# Minibinder mutations against steroid delta-isomerase

The target is steroid delta-isomerase from Pseudanabaena sp. PCC 7367.

Target sequence: MPAFYLGLATMTNPNQLTLAQKPPTLSPNNIQTRQISIAGIDEPNVIAYFQTLANQDFEATASLFAPDGELCPPFEDGVVGKVAIANYLAQEAIGIKPNPKEGFAEYFADGTVHLKITGRVELPWCAVNVAWRFALDRNRQITCVAIDLLATMQELLKFRNNRG

Starting binder sequence: DEQAEILENFEAFREIFFRFVERVENAPGAEKARILDEFERELEAQFAGDTPDNRQMYRFFVGIFREYVENRLAQQ

Structure prediction before any mutation:
Amino acid sequence: MPAFYLGLATMTNPNQLTLAQKPPTLSPNNIQTRQISIAGIDEPNVIAYFQTLANQDFEATASLFAPDGELCPPFEDGVVGKVAIANYLAQEAIGIKPNPKEGFAEYFADGTVHLKITGRVELPWCAVNVAWRFALDRNRQITCVAIDLLATMQELLKFRNNRG
Amino acid sequence: DEQAEILENFEAFREIFFRFVERVENAPGAEKARILDEFERELEAQFAGDTPDNRQMYRFFVGIFREYVENRLAQQ
Repeated sequence: MPAFYLGLATMTNPNQLTLAQKPPTLSPNNIQTRQISIAGIDEPNVIAYFQTLANQDFEATASLFAPDGELCPPFEDGVVGKVAIANYLAQEAIGIKPNPKEGFAEYFADGTVHLKITGRVELPWCAVNVAWRFALDRNRQITCVAIDLLATMQELLKFRNNRG
Repeated sequence: DEQAEILENFEAFREIFFRFVERVENAPGAEKARILDEFERELEAQFAGDTPDNRQMYRFFVGIFREYVENRLAQQ
């Protein structure tokens, strides 16, 4: 049985009343941003990939990659290297809104991590189901992310059958 | 409205896509590669314009159609 443990530990601070201005008991970080949460995934650089991409901060997205890391979009050759990745995203990823839902990670003895995540991507003109496959090195830099579209023929057929 | 134009372009691409799917289904294997080339040209002719949305739509439909055609050829 794979060892999945529950990392659930929130509590003491959600019901702060009007008078007690105590410092956060369990929250040393005070950065107030909306955070993407992916069931089964605890790797901060993977979460940051989606967060920075959703914020269209493509330089920040590219900074998460190893120097020779590769981004593999669907139907295209891979894009290798931080500068090329930042340029590609700035030209081709405007308006793309990733919504990762859940995934799992495999940890290897050499320190690498492979993750598979599923969810949806919202485009200005369509929404599609997607699988992301990540590889991280021992320093948790992204060495590869490959993007696969799922069930796209069936999604397009839904629009056809919704005639006016 | 810019959003309405984007959706109108998407609907036009989708109509072309399904017309060409039908052609592939009704064509011998030797013709399928030619039909793919025609599809790419028809999409290029339909929406000239170098915007992120048009490039995304083009890659999306061409990629799906090419994969579809290649799968049909592999099943032959």

All structures and outcomes here are computed predictions, not experimental measurements.

## Candidate 1: p.Gly63Trp/p.Ile64His

Predicted binding is far weaker than for the starting design, which remains the current lead. On binder helix 3, Trp63 rests against target Phe75, which glycine only grazed. His64, however, gives up the isoleucine's contacts with target Phe75, Thr152 and Met153 for Ala151 and Leu156, and the binder shifts. Added bulk beside a more polar side chain may fit this largely nonpolar surface poorly.

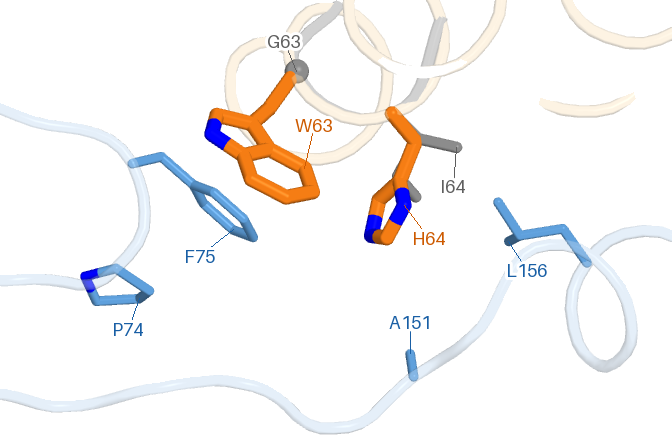
Binder p.Gly63Trp/p.Ile64His near target Phe75, Ala151 and Leu156, with the old binder laid onto the new pose, old side chains gray, new ones orange and target residues blue. In every panel, a dashed line is a polar contact in that particular model; the discussion ignores those that don't recur across predictions.

## Candidate 2: p.Phe10Tyr/p.Arg14Asp

Predicted affinity is essentially unchanged, and the pair is not kept. On binder helix 1, Tyr10 holds target Trp125 but loses Cys126, Leu156 and Phe159. Asp14 replaces the arginine's packing against target Leu156, Phe159 and Arg160, and its hydrogen bond to the Phe159 backbone, with a salt bridge to Arg163. The new charge pair may offset the lost contacts.

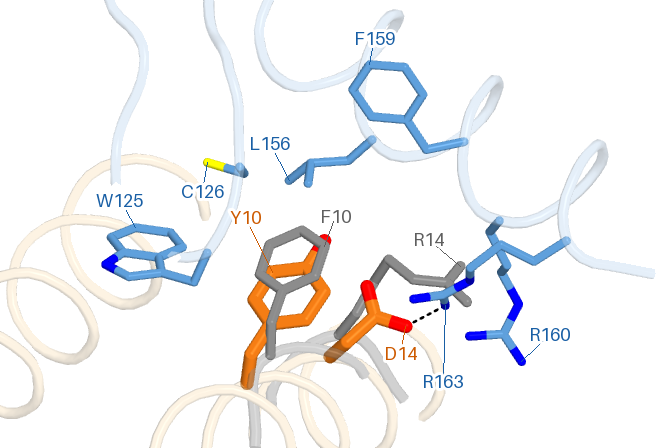
Binder p.Phe10Tyr/p.Arg14Asp beside target Trp125, Phe159 and Arg163.

## Candidate 3: p.Phe61Tyr/p.Ile64Leu

This pair is computed to be highly unfavorable. In the current lead, binder Phe61 touches target Leu156, while binder Ile64 meets target Phe75, Thr152 and Met153. The candidate cannot be placed reliably, so no new contacts explain why an added hydroxyl and a moved branch point cost so much.

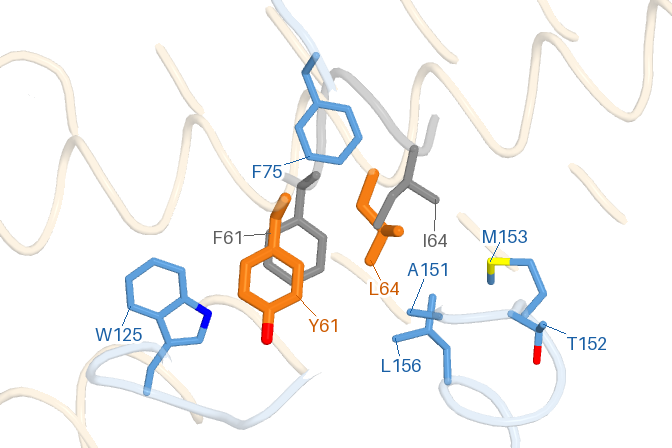
Binder p.Phe61Tyr/p.Ile64Leu with target Phe75, Thr152, Met153 and Leu156.

## Candidate 4: p.Phe18Ile/p.Phe60Asp

Predicted affinity is far lower, and no dependable binding geometry emerges. Binder Phe18 had covered target Leu156, Leu157 and Arg160, and binder Phe60 had sat among target Trp125, Val128, Leu149 and Leu156. Burying aspartate's charge in that hydrophobic patch is probably costly, though Ile18 may contribute.

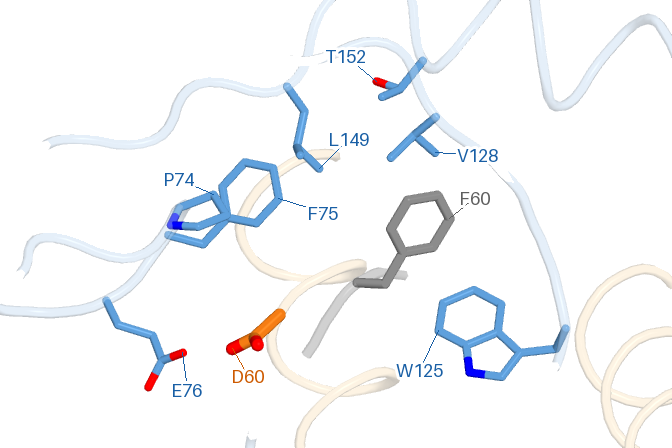
Binder p.Phe60Asp laid onto the earlier pose, near target Trp125, Val128 and Leu149.

## Candidate 5: p.Arg55His/p.Met57Phe

The mutations make predicted binding much weaker. Binder Arg55 had a hydrogen bond to the target's Gln91 backbone and a salt bridge to Glu92; the shorter, mostly neutral histidine only brushes Glu92. Binder Phe57 meets target Trp125 as methionine did, but binder Ile6 loses that ring. Both lost charge pairing and disturbed packing could matter.

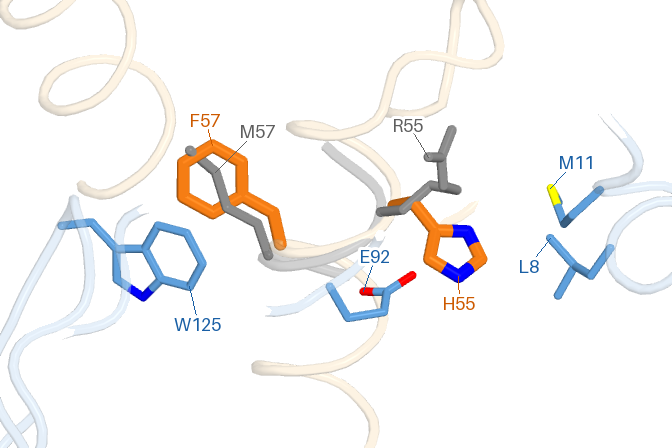
Binder p.Arg55His/p.Met57Phe near target Glu92 and Trp125, with the old binder laid onto the new pose.

## Candidate 6: p.Arg14Met/p.Ile64Tyr

Here predicted affinity is lower. Binder Met14 preserves packing with target Leu156, Phe159 and Arg160 but loses the backbone hydrogen bond. Binder Tyr64 leaves target Phe75, Thr152 and Met153 for Leu156 and Ala151, hydrogen-bonding to the latter's backbone. Binder Phe60 also loses target Val128, suggesting that a ring at position 64 unsettles its neighbors.

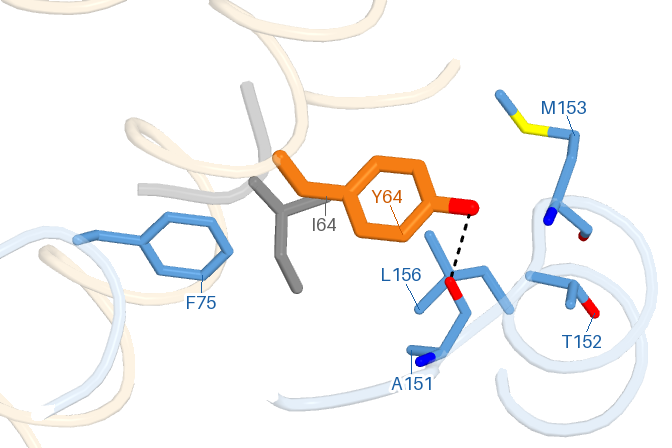
Binder p.Ile64Tyr among target Phe75, Ala151, Met153 and Leu156.

## Candidate 7: p.Arg55Lys/p.Met57Trp

The combination is computed to be strongly unfavorable and yields no trustworthy pose. Lysine keeps the positive charge but may not reproduce arginine's bonds to target Gln91 and Glu92. Tryptophan may be too bulky where binder Met57 meets target Trp125. Neither effect is isolated.

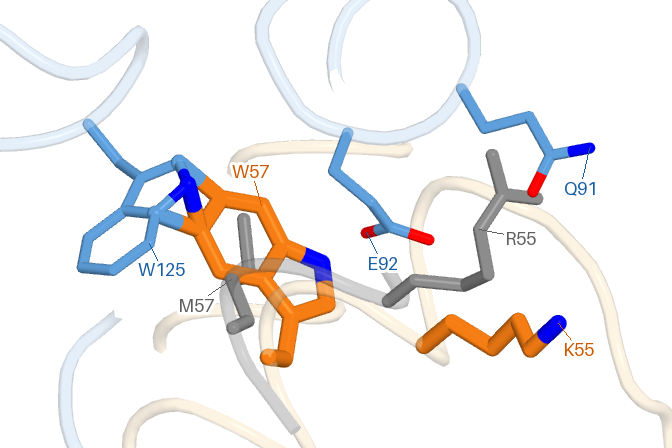
Binder p.Arg55Lys/p.Met57Trp with target Gln91, Glu92 and Trp125.

## Candidate 8: p.Leu7Tyr/p.Gln56Trp

Predicted binding is weaker. Binder position 7 stays marginal, skimming target Pro124. Binder Trp56 adds packing with target Pro74, Glu92 and Ile96 and keeps the hydrogen bond to the Glu92 backbone, but loses the one to Ile94. Binder Phe60 also parts from target Trp125, so the gains may come at the expense of more useful contacts.

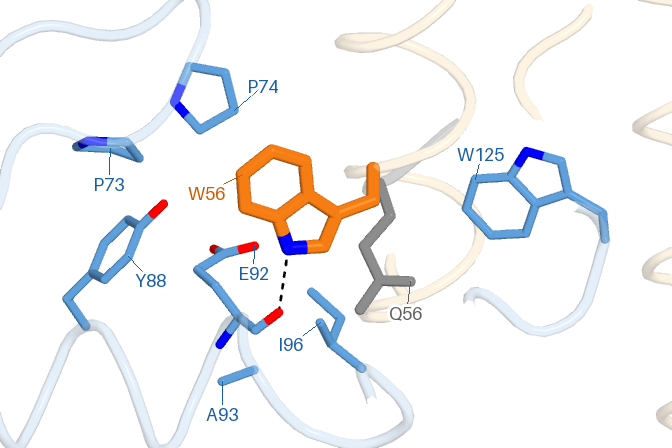
Binder p.Gln56Trp near target Pro74, Glu92, Ile96 and Trp125.

## Candidate 9: p.Phe60Tyr/p.Gly63Met

Relative to the current lead, still the starting design, predicted affinity is lower. Binder Tyr60 retains target Trp125, Val128 and Leu156 but loses Leu149. Binder Met63 reaches target Phe75 and Leu149, while binder Ile64 loses Phe75. Filling the space beside glycine may simply displace existing packing.

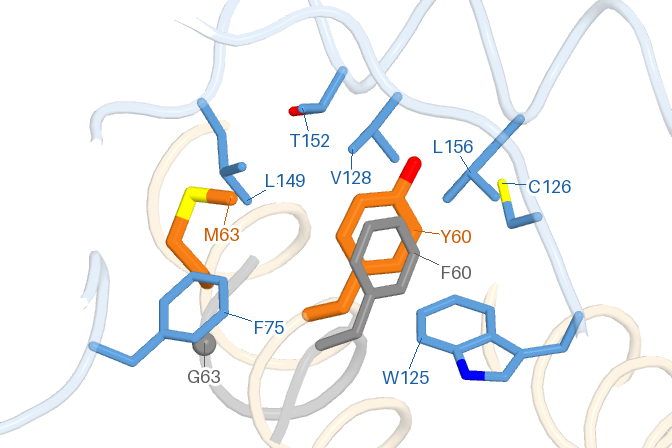
Binder p.Phe60Tyr/p.Gly63Met with target Phe75, Trp125, Val128 and Leu149.

## Candidate 10: p.Arg14Leu/p.Glu22Asp

Predicted binding is stronger, and this candidate becomes the current lead. Binder Leu14 keeps only the packing with target Phe159, but binder Asp22 forms a salt bridge to target Arg160, where glutamate had no stable contact. Binder Gln3 and Phe10 also gain target Lys22 and Leu19, respectively. Removing a positive charge near target Arg160 and Arg163 may complement the new bridge, although earlier pairs that removed it brought no gain.

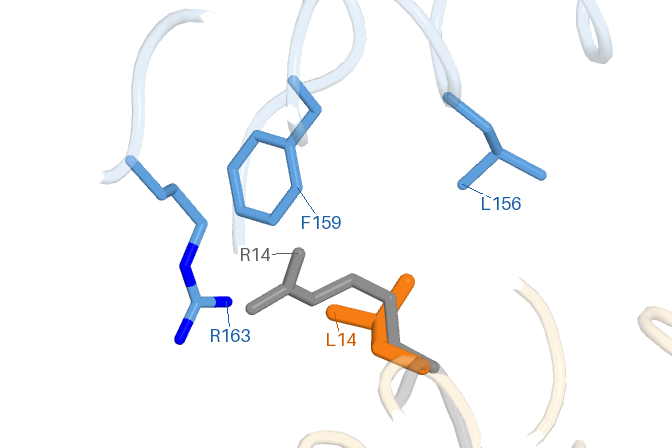
Binder p.Arg14Leu near target Leu156, Phe159 and Arg163, with the old binder laid onto the new pose.

## Candidate 11: p.Glu11Ala/p.Ile64Val

Predicted affinity stays about level with the new current lead, and neither mutation is kept. Binder Ala11 forfeits the salt bridge to target Arg163. Binder Val64 holds target Phe75 and Thr152 but no longer reaches Met153 or Leu156. These contacts appear dispensable in this setting.

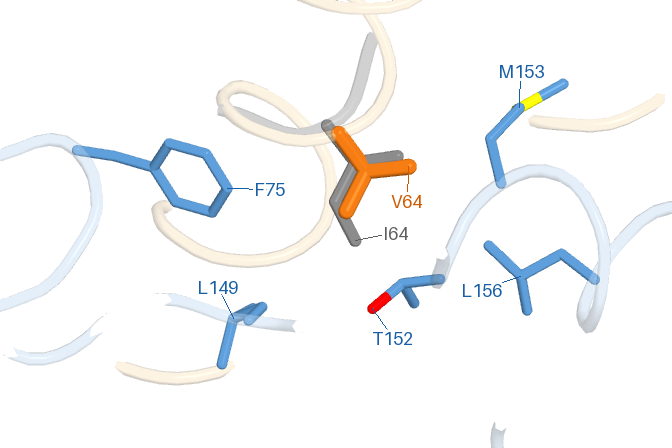
Binder p.Ile64Val beside target Phe75, Thr152, Met153 and Leu156.

## Candidate 12: p.Phe60Asp/p.Glu67Lys

Predicted binding is far weaker, leaving the binder's placement uncertain. In the current lead, Phe60 nestles among target Trp125, Val128, Leu149 and Thr152, and binder Glu67 leans on target Phe75. A repeated collapse with a different partner mutation points to Asp60, without clearing Lys67.

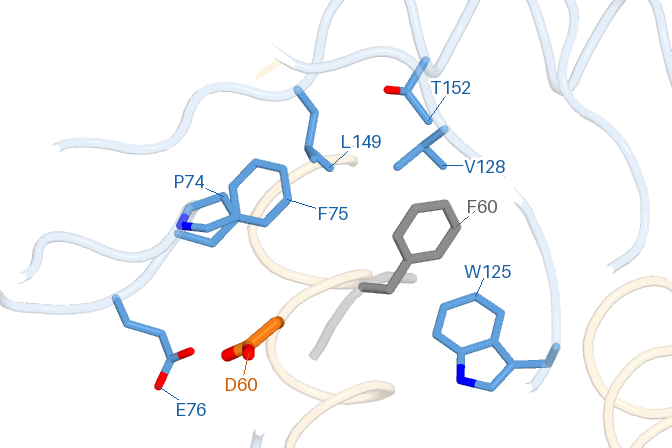
Binder p.Phe60Asp laid onto the earlier pose, among target Trp125, Val128, Leu149 and Thr152.

## Candidate 13: p.Phe10Tyr/p.Phe18Leu

The pair is computed to be roughly neutral, so the current lead stands. Binder Tyr10 keeps target Trp125 and Cys126 but loses Leu19, and binder Leu18 trades target Leu156 for Phe159 while retaining Arg160. A salt bridge forms between binder Glu25 and target Arg160 as the one between binder Glu11 and target Arg163 disappears. These exchanges may cancel.

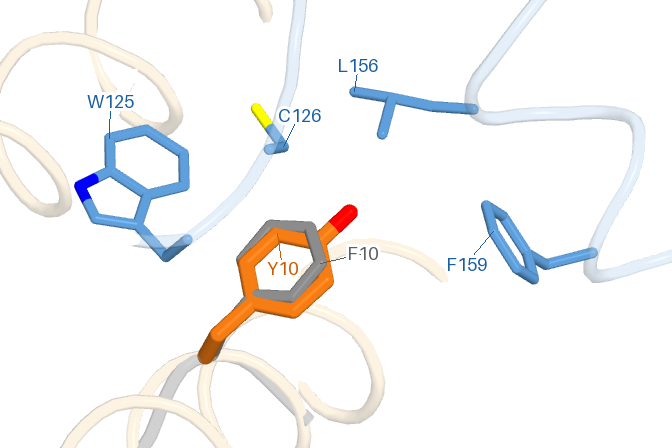
Binder p.Phe10Tyr near target Trp125 and Cys126, with the old binder laid onto the new pose.

## Candidate 14: p.Leu7Ile/p.Met57Tyr

This candidate has lower predicted affinity. Binder Ile7 settles against target Ala20 and Trp125, which leucine hardly reached, and binder Tyr57 maintains methionine's contact with Trp125. Binder Phe18 and Phe60 gain packing too, so the contacts do not explain the decline.

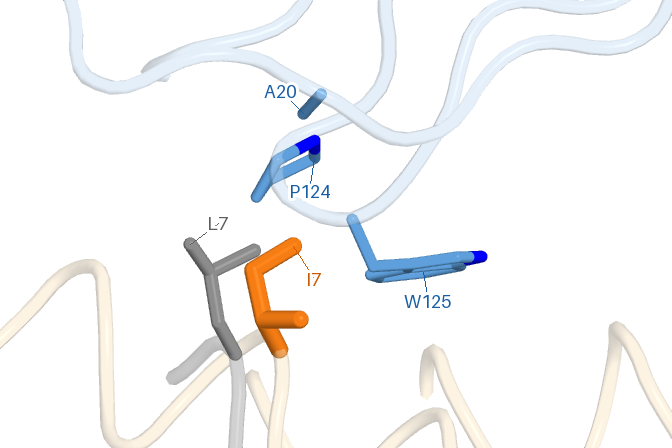
Binder p.Leu7Ile with target Ala20, Pro124 and Trp125.

## Candidate 15: p.Glu11Pro/p.Phe18Leu

Together the mutations are computed to be unfavorable. Binder Pro11 loses the salt bridge to target Arg163, and binder Leu18 again exchanges target Leu156 for Phe159. Both Ala11 and Leu18 appeared in neutral candidates, which makes proline the likelier cause. It lacks a backbone amide hydrogen and may distort helix 1.

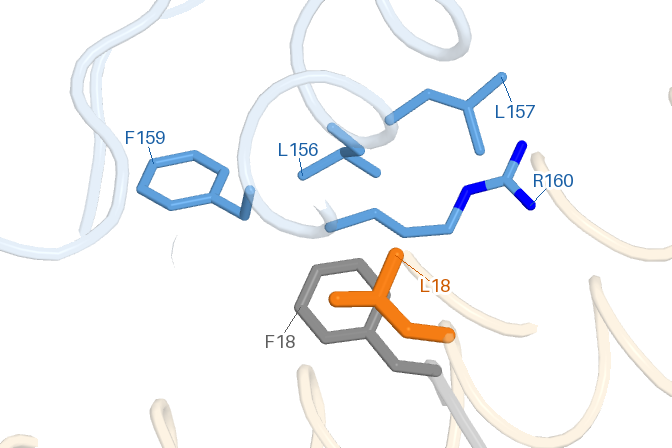
Binder p.Phe18Leu beside target Leu156, Phe159 and Arg160.

## Candidate 16: p.Asp22Phe/p.Phe61Glu

Predicted affinity is much lower, with no convincing pose. Binder Phe22 cannot form aspartate's salt bridge to target Arg160, and binder Glu61 puts a charge where a ring met target Leu156. Either mismatch could account for the loss.

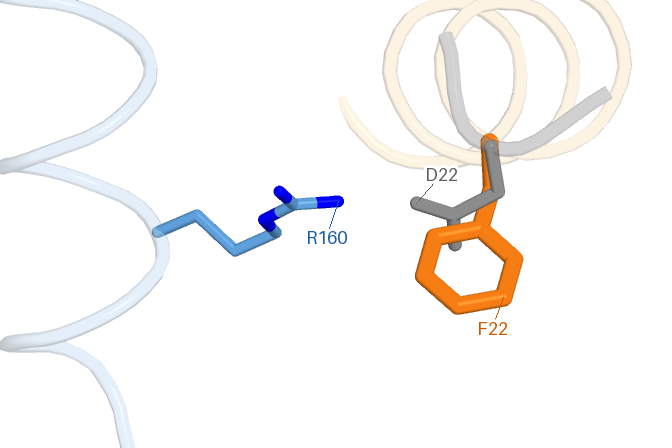
Binder p.Asp22Phe laid onto the earlier pose, near target Arg160.

## Candidate 17: p.Phe10Tyr/p.Ile64Val

There is no clear change in predicted binding, and the pair is set aside. Binder Tyr10 again holds target Trp125 and Cys126 without Leu19. Binder Val64 loses target Leu156 but retains Phe75, Thr152 and Met153, perhaps because it shares isoleucine's branching next to the backbone.

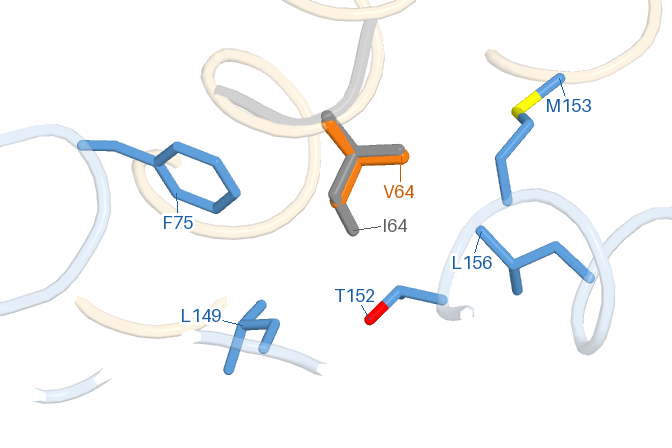
Binder p.Ile64Val with target Phe75, Thr152 and Met153.

## Candidate 18: p.Phe10Tyr/p.Pro52Arg

Predicted affinity is higher, and both mutations join the current lead. Where proline only grazed target Gln91, binder Arg52 hydrogen-bonds to that residue's backbone, a bond binder Arg55 loses, and lies against target Ile94. Binder Gln56 gains a hydrogen bond to target Glu92, and binder Glu25 pairs with target Arg160. Binder Tyr10 keeps target Trp125 and Cys126. Its earlier pairings were all neutral, so Arg52 is the probable source of the gain, though it is not tested alone.

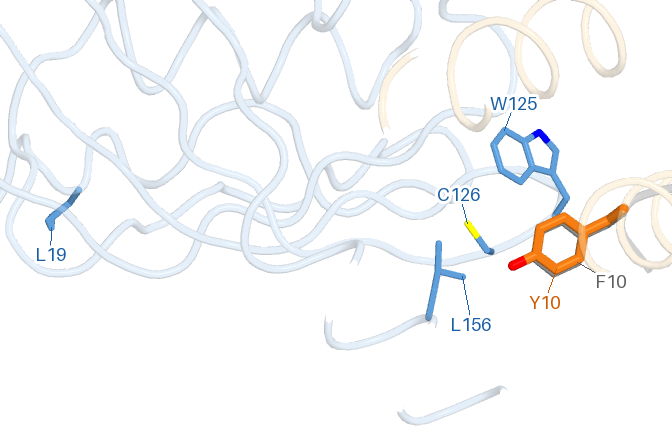
Binder p.Phe10Tyr near target Leu19, Trp125 and Cys126.

## Candidate 19: p.Met57Gln/p.Ile64Val

Against the updated current lead, predicted binding is weaker. Binder Gln57 still touches target Trp125, while binder Val64 loses target Leu149 and Leu156. The binder's Glu25 salt bridge and Arg52 hydrogen bond also vanish. Valine was tolerated earlier, so polar glutamine against the tryptophan ring is suspect, but valine may cost more in this background.

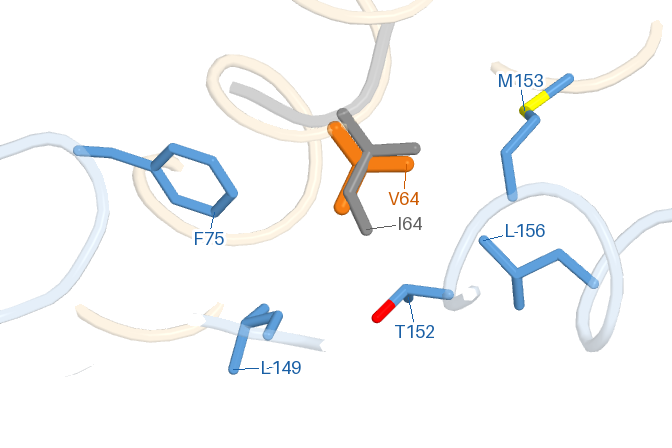
Binder p.Ile64Val among target Phe75, Leu149, Met153 and Leu156.

## The final design and what the target wants

Candidate 18 is the best design overall. It carries p.Phe10Tyr/p.Arg14Leu/p.Glu22Asp/p.Pro52Arg, with a confidently modelled interface and far higher predicted affinity than the start.

Final binder sequence: DEQAEILENYEAFLEIFFRFVDRVENAPGAEKARILDEFERELEAQFAGDTRDNRQMYRFFVGIFREYVENRLAQQ

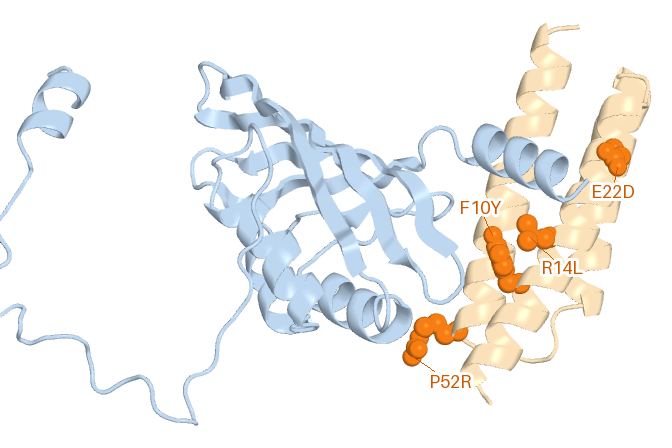
The final complex, with the target pale blue, the binder pale orange and mutated side chains as orange spheres.

The predictions favor a hydrophobic center built from binder helices 1 and 3, though paired mutations make each position's preference an inference. On helix 3, they favor Phe60 against target Trp125, Val128 and Leu149, flexible Met57 against target Trp125, and Ile64 against target Phe75, Thr152 and Met153, with valine sometimes tolerated. On helix 1, phenylalanine or tyrosine at position 10 suits target Trp125 and Cys126. The binder's nonpolar Leu14, Phe17 and Phe18 cover the target helix bearing Met153, Leu156 and Phe159.

Around that center, the predictions favor complementary polar groups. Acidic binder residues at 22 and 25 face target Arg160, while binder Arg52, Gln56 and Arg59 supply hydrogen bonds and positive charge to the patch formed by target Gln91, Glu92 and Glu76.

They disfavor acidic residues at binder positions 60 and 61, and proline within helix 1. Predicted binding is also weaker in every candidate that replaces binder Arg55, Met57, Phe60 or Phe61, enlarges Gly63, or puts histidine, tyrosine or leucine at position 64. The computed gains come with changes around the edges that leave these central side chains in place.